User: What surface of the Streptomyces anti-sigma factor antagonist does this minibinder cover?

Target: MANGWTVVEANEEIDIVSAPLVHAAVIRRLAEDHRHFVLDLCSTHFLDSMGLGMIVAVTKRIKTRQGSLRIACSDERLLRVFFLGGLRHIYSFHDSVEQAIAQPPSEEGLAGWPGRRN

Starting binder: SPYADFLQREIDKILVAQGEPPSEEIREIIEEILEVGAAPDAESEAAQERIQELFTELHLALINR

Modelled complex:
């Protein structure tokens, strides 16, 4: 863990084949009482709607534990996938893992965040 | 329409990742996405912004369910 965050490094491509691997990694950490996550997409170059759906499913699981999820991604093409897919205002996006973990997670986590932005 | 068919396929991928059937609220949001996507002006800037807003509502409904 780094500054209260659990960093999960994603694959270079997140699609029907690899999205379950990222999901399982997060679920395993939740079972180990980790609650605050950074999804590290800094090496990721491809993301489709299956990957977006996986991130949303993971977000629900983290929110149930009153945890947090931040996205580390600097690739403008990948960020555009999030934005066009309707996820722009649901997550905080950070240029690097270092930036994403710079401030420790809040106690409220996602339990208040997605609902407050509606 | 080809565009509405594309939107349906993208929605199906999102739903498969959830592992649960859609609720009535989720179905209503999906129907509106497909309706806007099937309209003659679906490719307009206004329609595309509306579709993005509806996808945001869809994701929030899935997260907050």
């Amino acid at each position: 863990m780094a500054n209260g965050w659990t960093v999960v490094e994603a694959n270079e491509e997140i699609d029907i084949v690899s999205a379950p691997l990222v999901h399982a990694a997060v679920i395993r950490r939740l079972a180990e009482d980790h609650r605050h996550f950074v999804l590290d997409l800094c090496s990721t170059h491809f993301l489709d709607s299956m990957g977006l759906g996986m991130i949303v499913a993971v977000t629900k699981r983290i929110k149930t534990r009153q945890g947090s999820l931040r996205i580390a991604c600097s690739d403008e093409r990948l960020l555009r996938v999030f934005f066009l897919g309707g996820l722009r205002h649901i997550y905080s996006f950070h240029d690097s893992v270092e930036q994403a973990i710079a401030q420790p997670p809040s106690e409220e986590g996602l339990a208040g965040w997605p609902g407050r932005r509606n | 329409s080809p565009y509405a068919d594309f939107l349906q396929r993208e929605i199906d991928k999102i739903l498969v990742a959830q592992g649960e059937p859609p609720s009535e609220e989720i179905r209503e949001i999906i129907e509106e996405i497909l309706e806007v996507g099937a309209a003659p002006d679906a490719e307009s800037e206004a329609a595309q912004e509306r579709i993005q807003e509806l996808f945001t509502e869809l994701h929030l409904a899935l997260i907050n369910r």

Advisor: It covers a largely nonpolar patch built around the target helix running from Ser49 to Lys63, along with the target's Leu84 to Ile90 stretch and Pro114. The binder meets it with helix 1, the following loop and helix 3. All structures and binding changes here are computed from modelled interfaces, and none is measured.

User: Call the best design so far the parent. What does Arg65Gln do, at the binder's tail?

Advisor: This mutant scores above the starting design and becomes the parent. Arg65 only grazes target Lys60, whereas Gln65 makes a backbone hydrogen bond with it. Binder Gln52 also gains a hydrogen bond to the backbone of target Phe83. Removing a positive charge near a lysine may help.

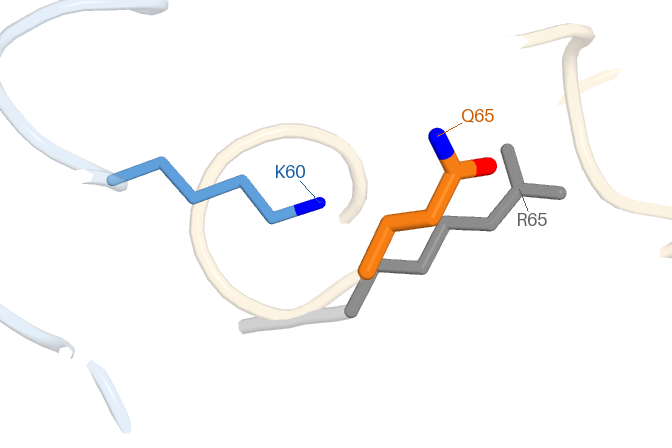
Arg65Gln beside target Lys60, with the old side chain gray, the new one orange and target residues blue. These views use one predicted model apiece and draw its polar contacts as dashes; the text follows the consensus of the predictions, so the two can differ.

User: And Glu20Asn, in the loop after helix 1?

Advisor: The calculation strongly disfavors it. Glu20 forms a salt bridge with target Lys60, but the shorter, neutral Asn20 holds no lasting contact. Binder Ile63 picks up target Ile90, apparently too little to replace the charge pair.

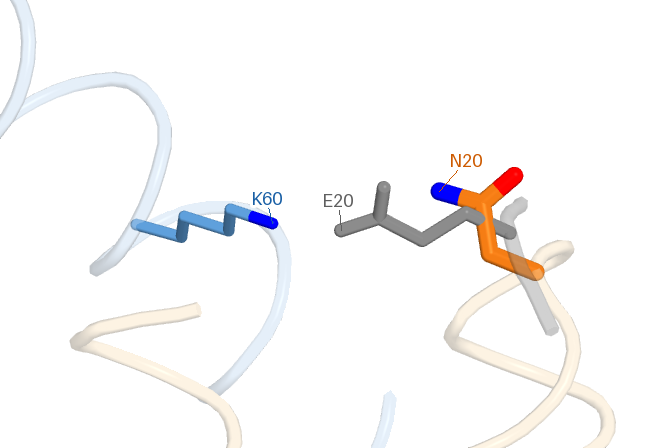
Glu20Asn with target Lys60.

User: What about Glu10Asn, in helix 1?

Advisor: It scores far below the parent. Glu10 hydrogen-bonds to target Ser49, and with Asn10 the binder cannot be placed reliably. Asparagine may be too short for that bond and is a poorer helix former, but its contacts are unknown.

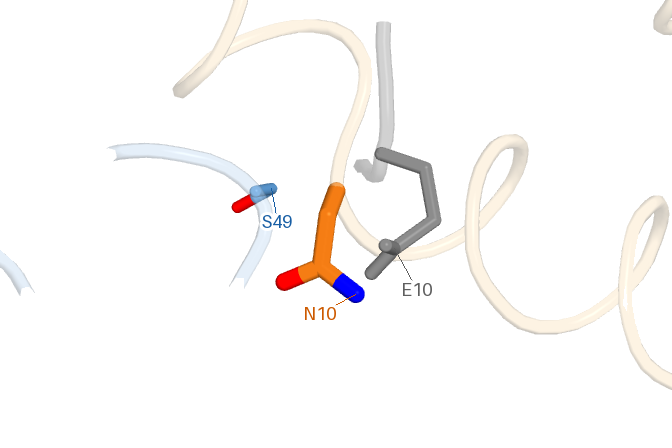
Glu10Asn with target Ser49.

User: How does Ala17Phe + His59Phe fare, in the loop and helix 3?

Advisor: The pair is predicted to be advantageous, and both edits carry forward. Ala17 touches target Gly53 and Met54, while the larger Phe17 spreads over target Ala19, Pro20, His23, Met50 and Met54, a mostly nonpolar surface suited to a ring.

Binder Phe59 keeps target Val56 and Leu87, but loses the histidine's contacts with Gly86 and Ile90 and its hydrogen bond to the Gly85 backbone. This mutant alone cannot apportion the gain.

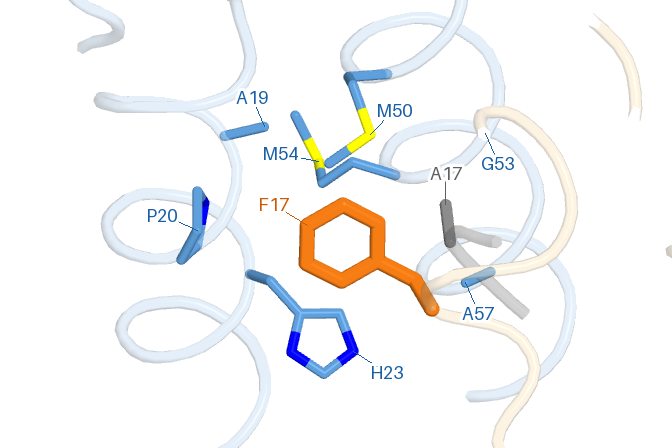
Ala17Phe among target Ala19, Pro20, His23, Met50, Gly53, Met54 and Ala57.

User: What happens with Asn64Trp, at the end of helix 3?

Advisor: It scores level with the parent, which stays. Asn64 brushes target Lys63, Pro114 and Gly115, whereas Trp64 lies against target Lys63 and Arg116. Binder Glu25 gains a salt bridge to that arginine, and binder Gln65 a backbone hydrogen bond with target Lys60. These additions sit at the rim, where exposure to water may limit their worth.

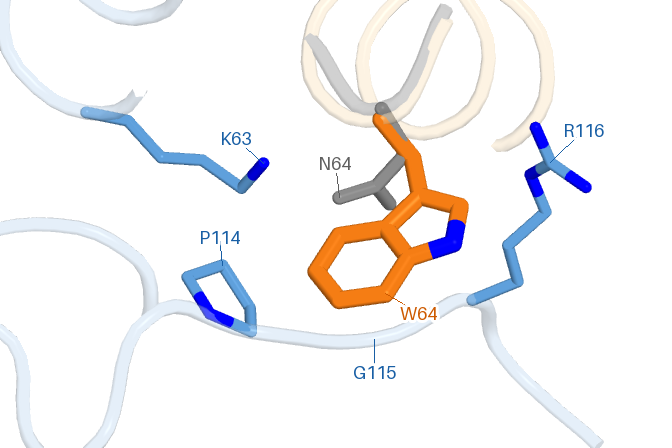
Asn64Trp near target Lys63, Pro114, Gly115 and Arg116.

User: And Phe17Tyr + Phe59Leu?

Advisor: This mutant scores below the parent. Tyr17 covers much the same surface as Phe17, but trades target Met50 for Gly53. Binder Leu59 retains target Val56 and Leu87, and binder Thr56 gains packing against target Gly85. The added hydroxyl may sit poorly on a nonpolar patch, though either edit could be responsible.

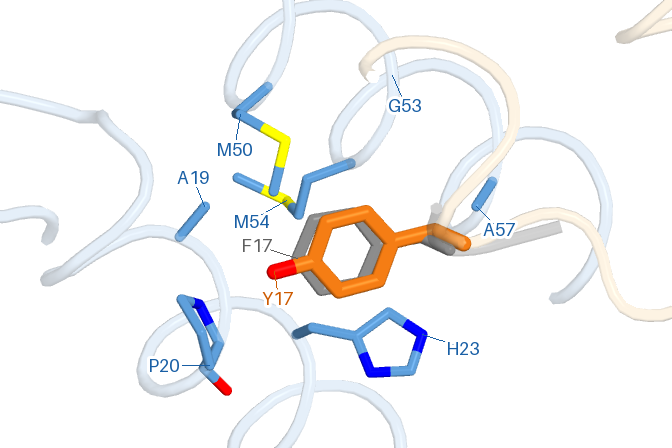
Phe17Tyr with target Ala19, Pro20, His23, Met50, Gly53, Met54 and Ala57.

User: What does Glu20Ala + Ile63Val give?

Advisor: The combination is predicted to be damaging. Glu20 only skims target Lys60 in this parent, and Ala20 has no stable partner. Binder Val63 keeps the isoleucine's contact with target Thr59 and adds Trp113, while binder Gln18 loses its hydrogen bond to the target's Gly53 backbone. Losing the acid fits the Glu20Asn result, but the smaller valine could contribute.

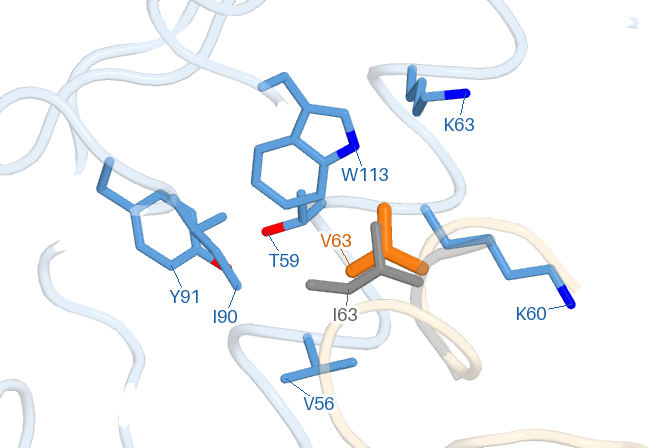
Ile63Val amid target Val56, Thr59, Lys60, Lys63, Ile90, Tyr91 and Trp113.

User: What about Phe59Leu alone?

Advisor: It is predicted to be tolerated, without displacing the parent. Leucine contacts target Val56 and Leu87 just as phenylalanine does, and binder Gln65 gains a backbone hydrogen bond with target Lys60. A ring seems unnecessary here, which points to Tyr17 as the likely liability in Phe17Tyr + Phe59Leu.

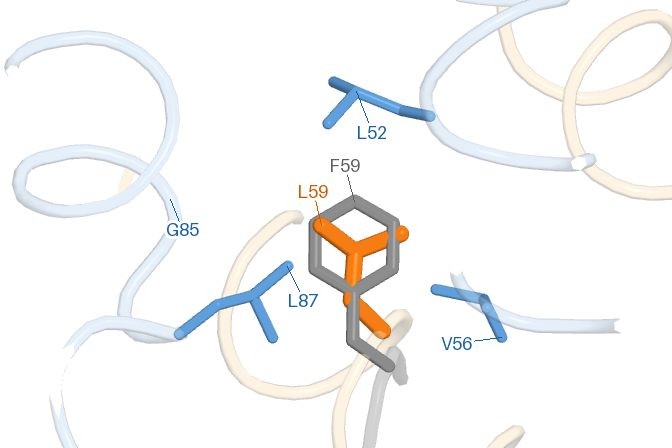
Phe59Leu with target Leu52, Val56, Gly85 and Leu87.

User: How about Thr56Arg, in helix 3?

Advisor: The calculation is indifferent, so the parent stands. Binder Thr56 hydrogen-bonds to the backbone of target Gly85 and rests against Gly86. Arg56 lies along both glycines without that bond, suggesting that the bond is dispensable or that the packing makes up for it.

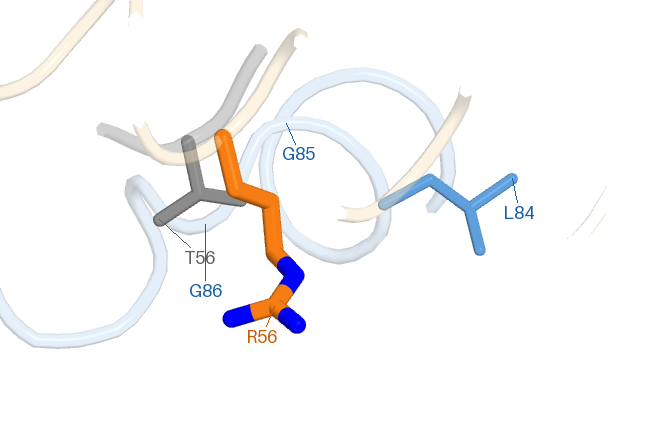
Thr56Arg beside target Leu84, Gly85 and Gly86.

User: And Lys13Ile + Asn64Val, in helices 1 and 3?

Advisor: Together they score far below the parent. Ile13 meets target Ser49 and Met50, as Lys13 does, and Val64 settles against target Pro114, which Asn64 only brushes. The contacts do not explain the drop. Both new side chains branch close to the backbone and might strain their helices, but neither is isolated.

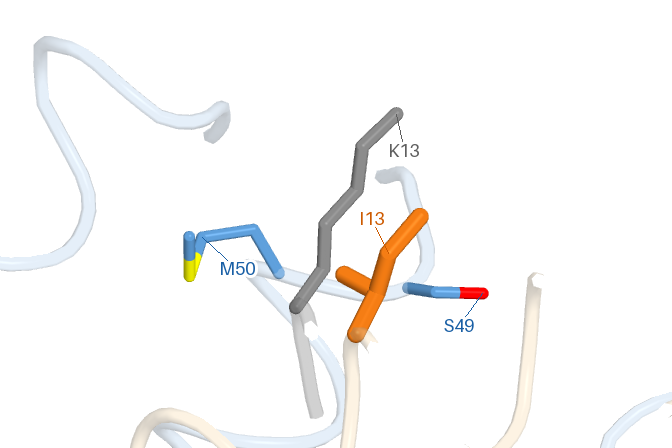
Lys13Ile with target Ser49 and Met50.

User: What does Thr56Ala do?

Advisor: It is favored by the calculation and becomes the parent. Binder Ala56 gives up the threonine's hydrogen bond to target Gly85 and only lightly touches Gly85 and Gly86, so contacts do not account for the gain. Alanine's preference for helices may contribute. Simple crowding is a less likely explanation, since the much larger arginine is tolerated.

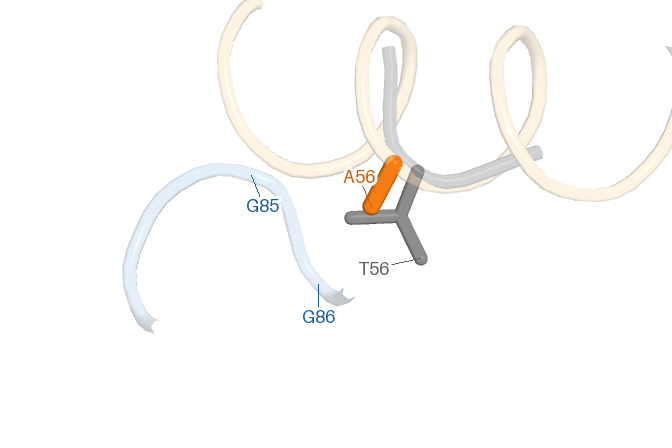
Thr56Ala beside target Gly85 and Gly86.

User: And Gln52Asn, also in helix 3?

Advisor: The prediction is essentially unchanged, and Gln52 stays. The glutamine packs against target Leu84 and hydrogen-bonds to its backbone, while the shorter asparagine scarcely reaches it. That contact appears to add little.

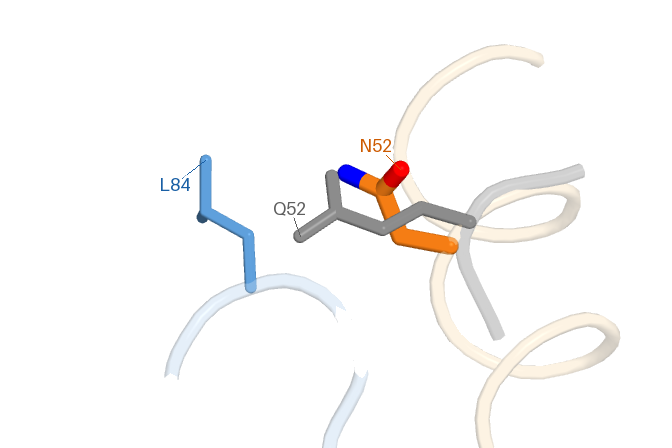
Gln52Asn with target Leu84.

User: What follows from Ile14Gly, in helix 1?

Advisor: This edit is predicted to be severely damaging. Ile14 rests against target Ser49. With glycine the binder docks differently, and Gly14 makes only glancing contact with target Ile16 and Met50. Removing the side chain and loosening the helix plausibly undermines the original arrangement.

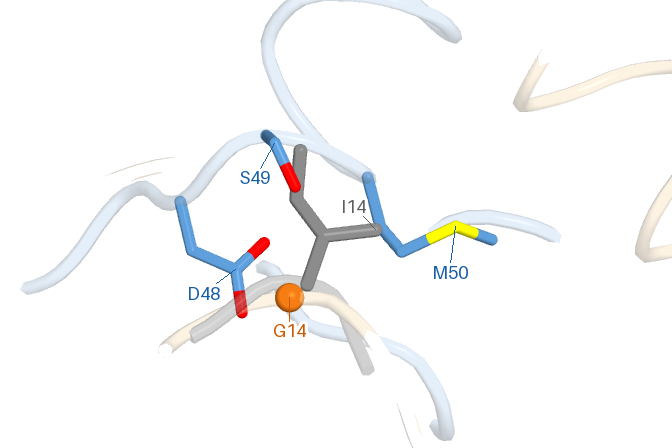
Ile14Gly near target Asp48, Ser49 and Met50, with the old binder overlaid on the new pose.

User: How does Phe17Val compare?

Advisor: It scores far below the parent. Val17 contacts target Met50, Gly53 and Met54, but cannot reach Ala19, Pro20 or His23 as the ring does. Binder Phe59 also loses target Leu52, and binder Ile63 loses target Val56, although binder Asn64 gains a hydrogen bond to target Lys63. Being hydrophobic seems insufficient here without the reach.

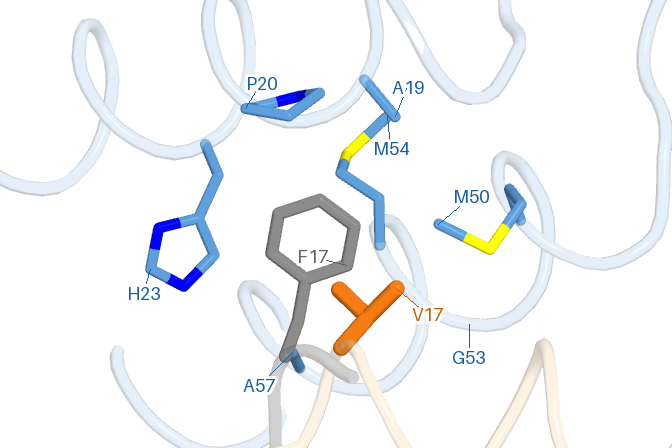
Phe17Val with target Ala19, Pro20, His23, Met50, Gly53, Met54 and Ala57.

User: What about the reversion Phe59His?

Advisor: It is predicted to be tolerated, and the parent keeps Phe59. Both rings touch target Leu52, Val56 and Gly85, with histidine giving up Leu87 and forming a hydrogen bond to the Gly85 backbone. Binder Glu10 loses its packing against target Ser49, and binder Gln18 its bond to target Gly53. The even result suggests that Ala17Phe supplies most of the earlier pair's gain.

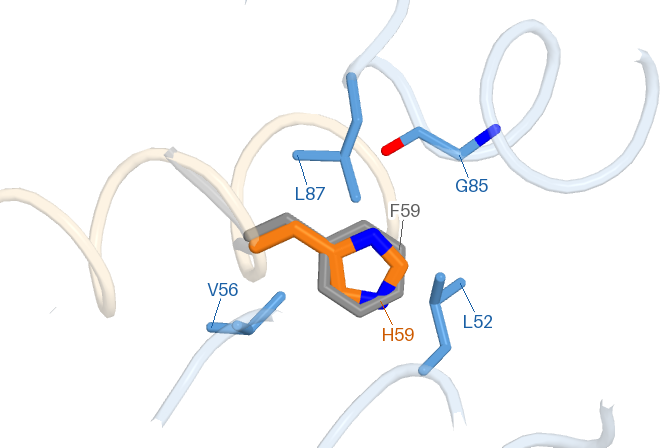
Phe59His with target Leu52, Val56, Gly85 and Leu87.

User: And Leu62Ala, in helix 3?

Advisor: The calculation disfavors it heavily. Leu62 sits against target Val56, and the alanine mutant yields no trustworthy placement of the binder. The leucine probably provides nonpolar packing that a methyl group cannot, though it may also support the binder's own fold.

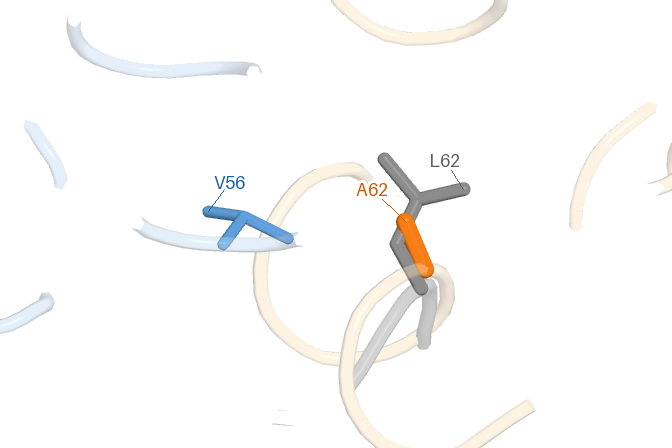
Leu62Ala with target Val56, the mutant overlaid on the parent's pose.

User: What is the result of Phe17Ser + Glu20Gln?

Advisor: This mutant falls far below the parent in the calculation. Ser17 touches only target Gly53, leaving the ring's patch uncovered, and Gln20 replaces the salt bridge to target Lys60 with a hydrogen bond. Binder Phe59 and Ile63 again lose target Leu52 and Val56, respectively. Either edit could be costly, and their shares cannot be separated.

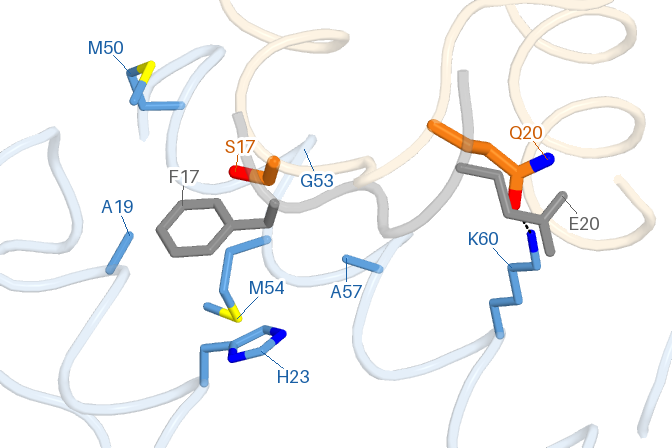
Phe17Ser + Glu20Gln with target Ala19, His23, Met50, Gly53, Met54, Ala57 and Lys60.

User: And Phe17Ala by itself?

Advisor: It is predicted to be highly damaging. Ala17 reaches only target Gly53, abandoning the surface under the ring. Helix 3 suffers too, as binder Gln52, Phe59 and Ile63 lose packing against target Leu84, Leu52 and Val56, respectively. This isolates position 17 and suggests that its ring helps seat the whole binder.

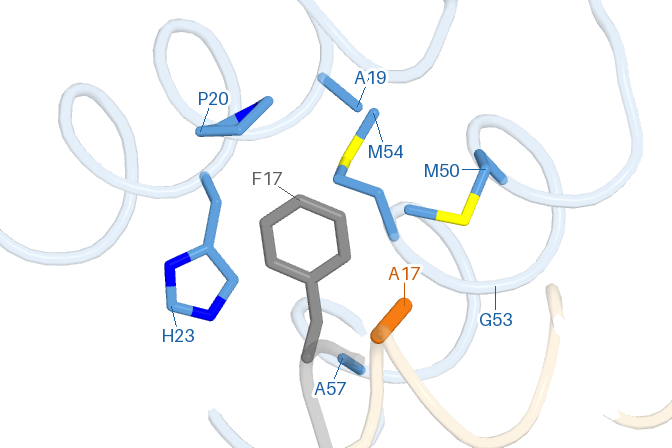
Phe17Ala with target Ala19, Pro20, His23, Met50, Gly53, Met54 and Ala57.

User: Which design is best overall, and what does this target want from a binder?

Advisor: The best carries Ala17Phe + Thr56Ala + His59Phe + Arg65Gln. It scores far above the start, and its interface is predicted with confidence.

Final binder: SPYADFLQREIDKILVFQGEPPSEEIREIIEEILEVGAAPDAESEAAQERIQELFAELFLALINQ

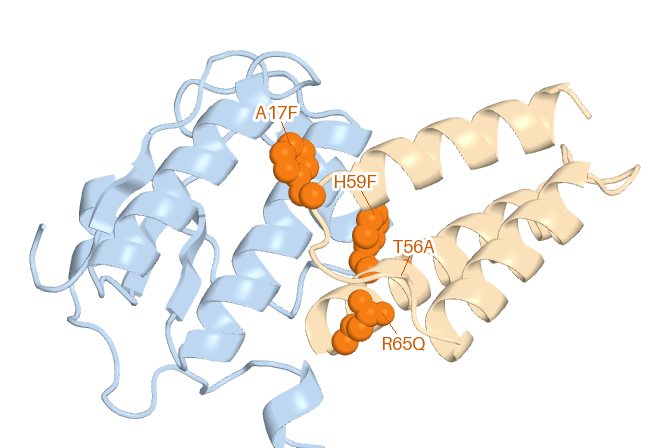
The final complex, with the target pale blue, the binder pale orange and side chains that differ from the start as orange spheres.

The predictions favor phenylalanine at binder position 17, spanning target Ala19, Pro20, His23, Met50 and Met54. They also favor keeping binder Glu20 opposite target Lys60, binder Glu10 and Ile14 at target Ser49, and the nonpolar bulk of binder Leu62 against target Val56.

Elsewhere on the binder, alanine is preferred at 56 and glutamine over arginine at 65. Position 59 accepts phenylalanine, leucine or histidine, while asparagine at 52 and tryptophan at 64 make little predicted difference.

The calculation argues against small side chains at binder positions 14, 17 and 62, against asparagine in place of Glu10 or Glu20, and probably against tyrosine at 17. Lys13Ile + Asn64Val and Glu20Ala + Ile63Val are also disfavored, though only as pairs.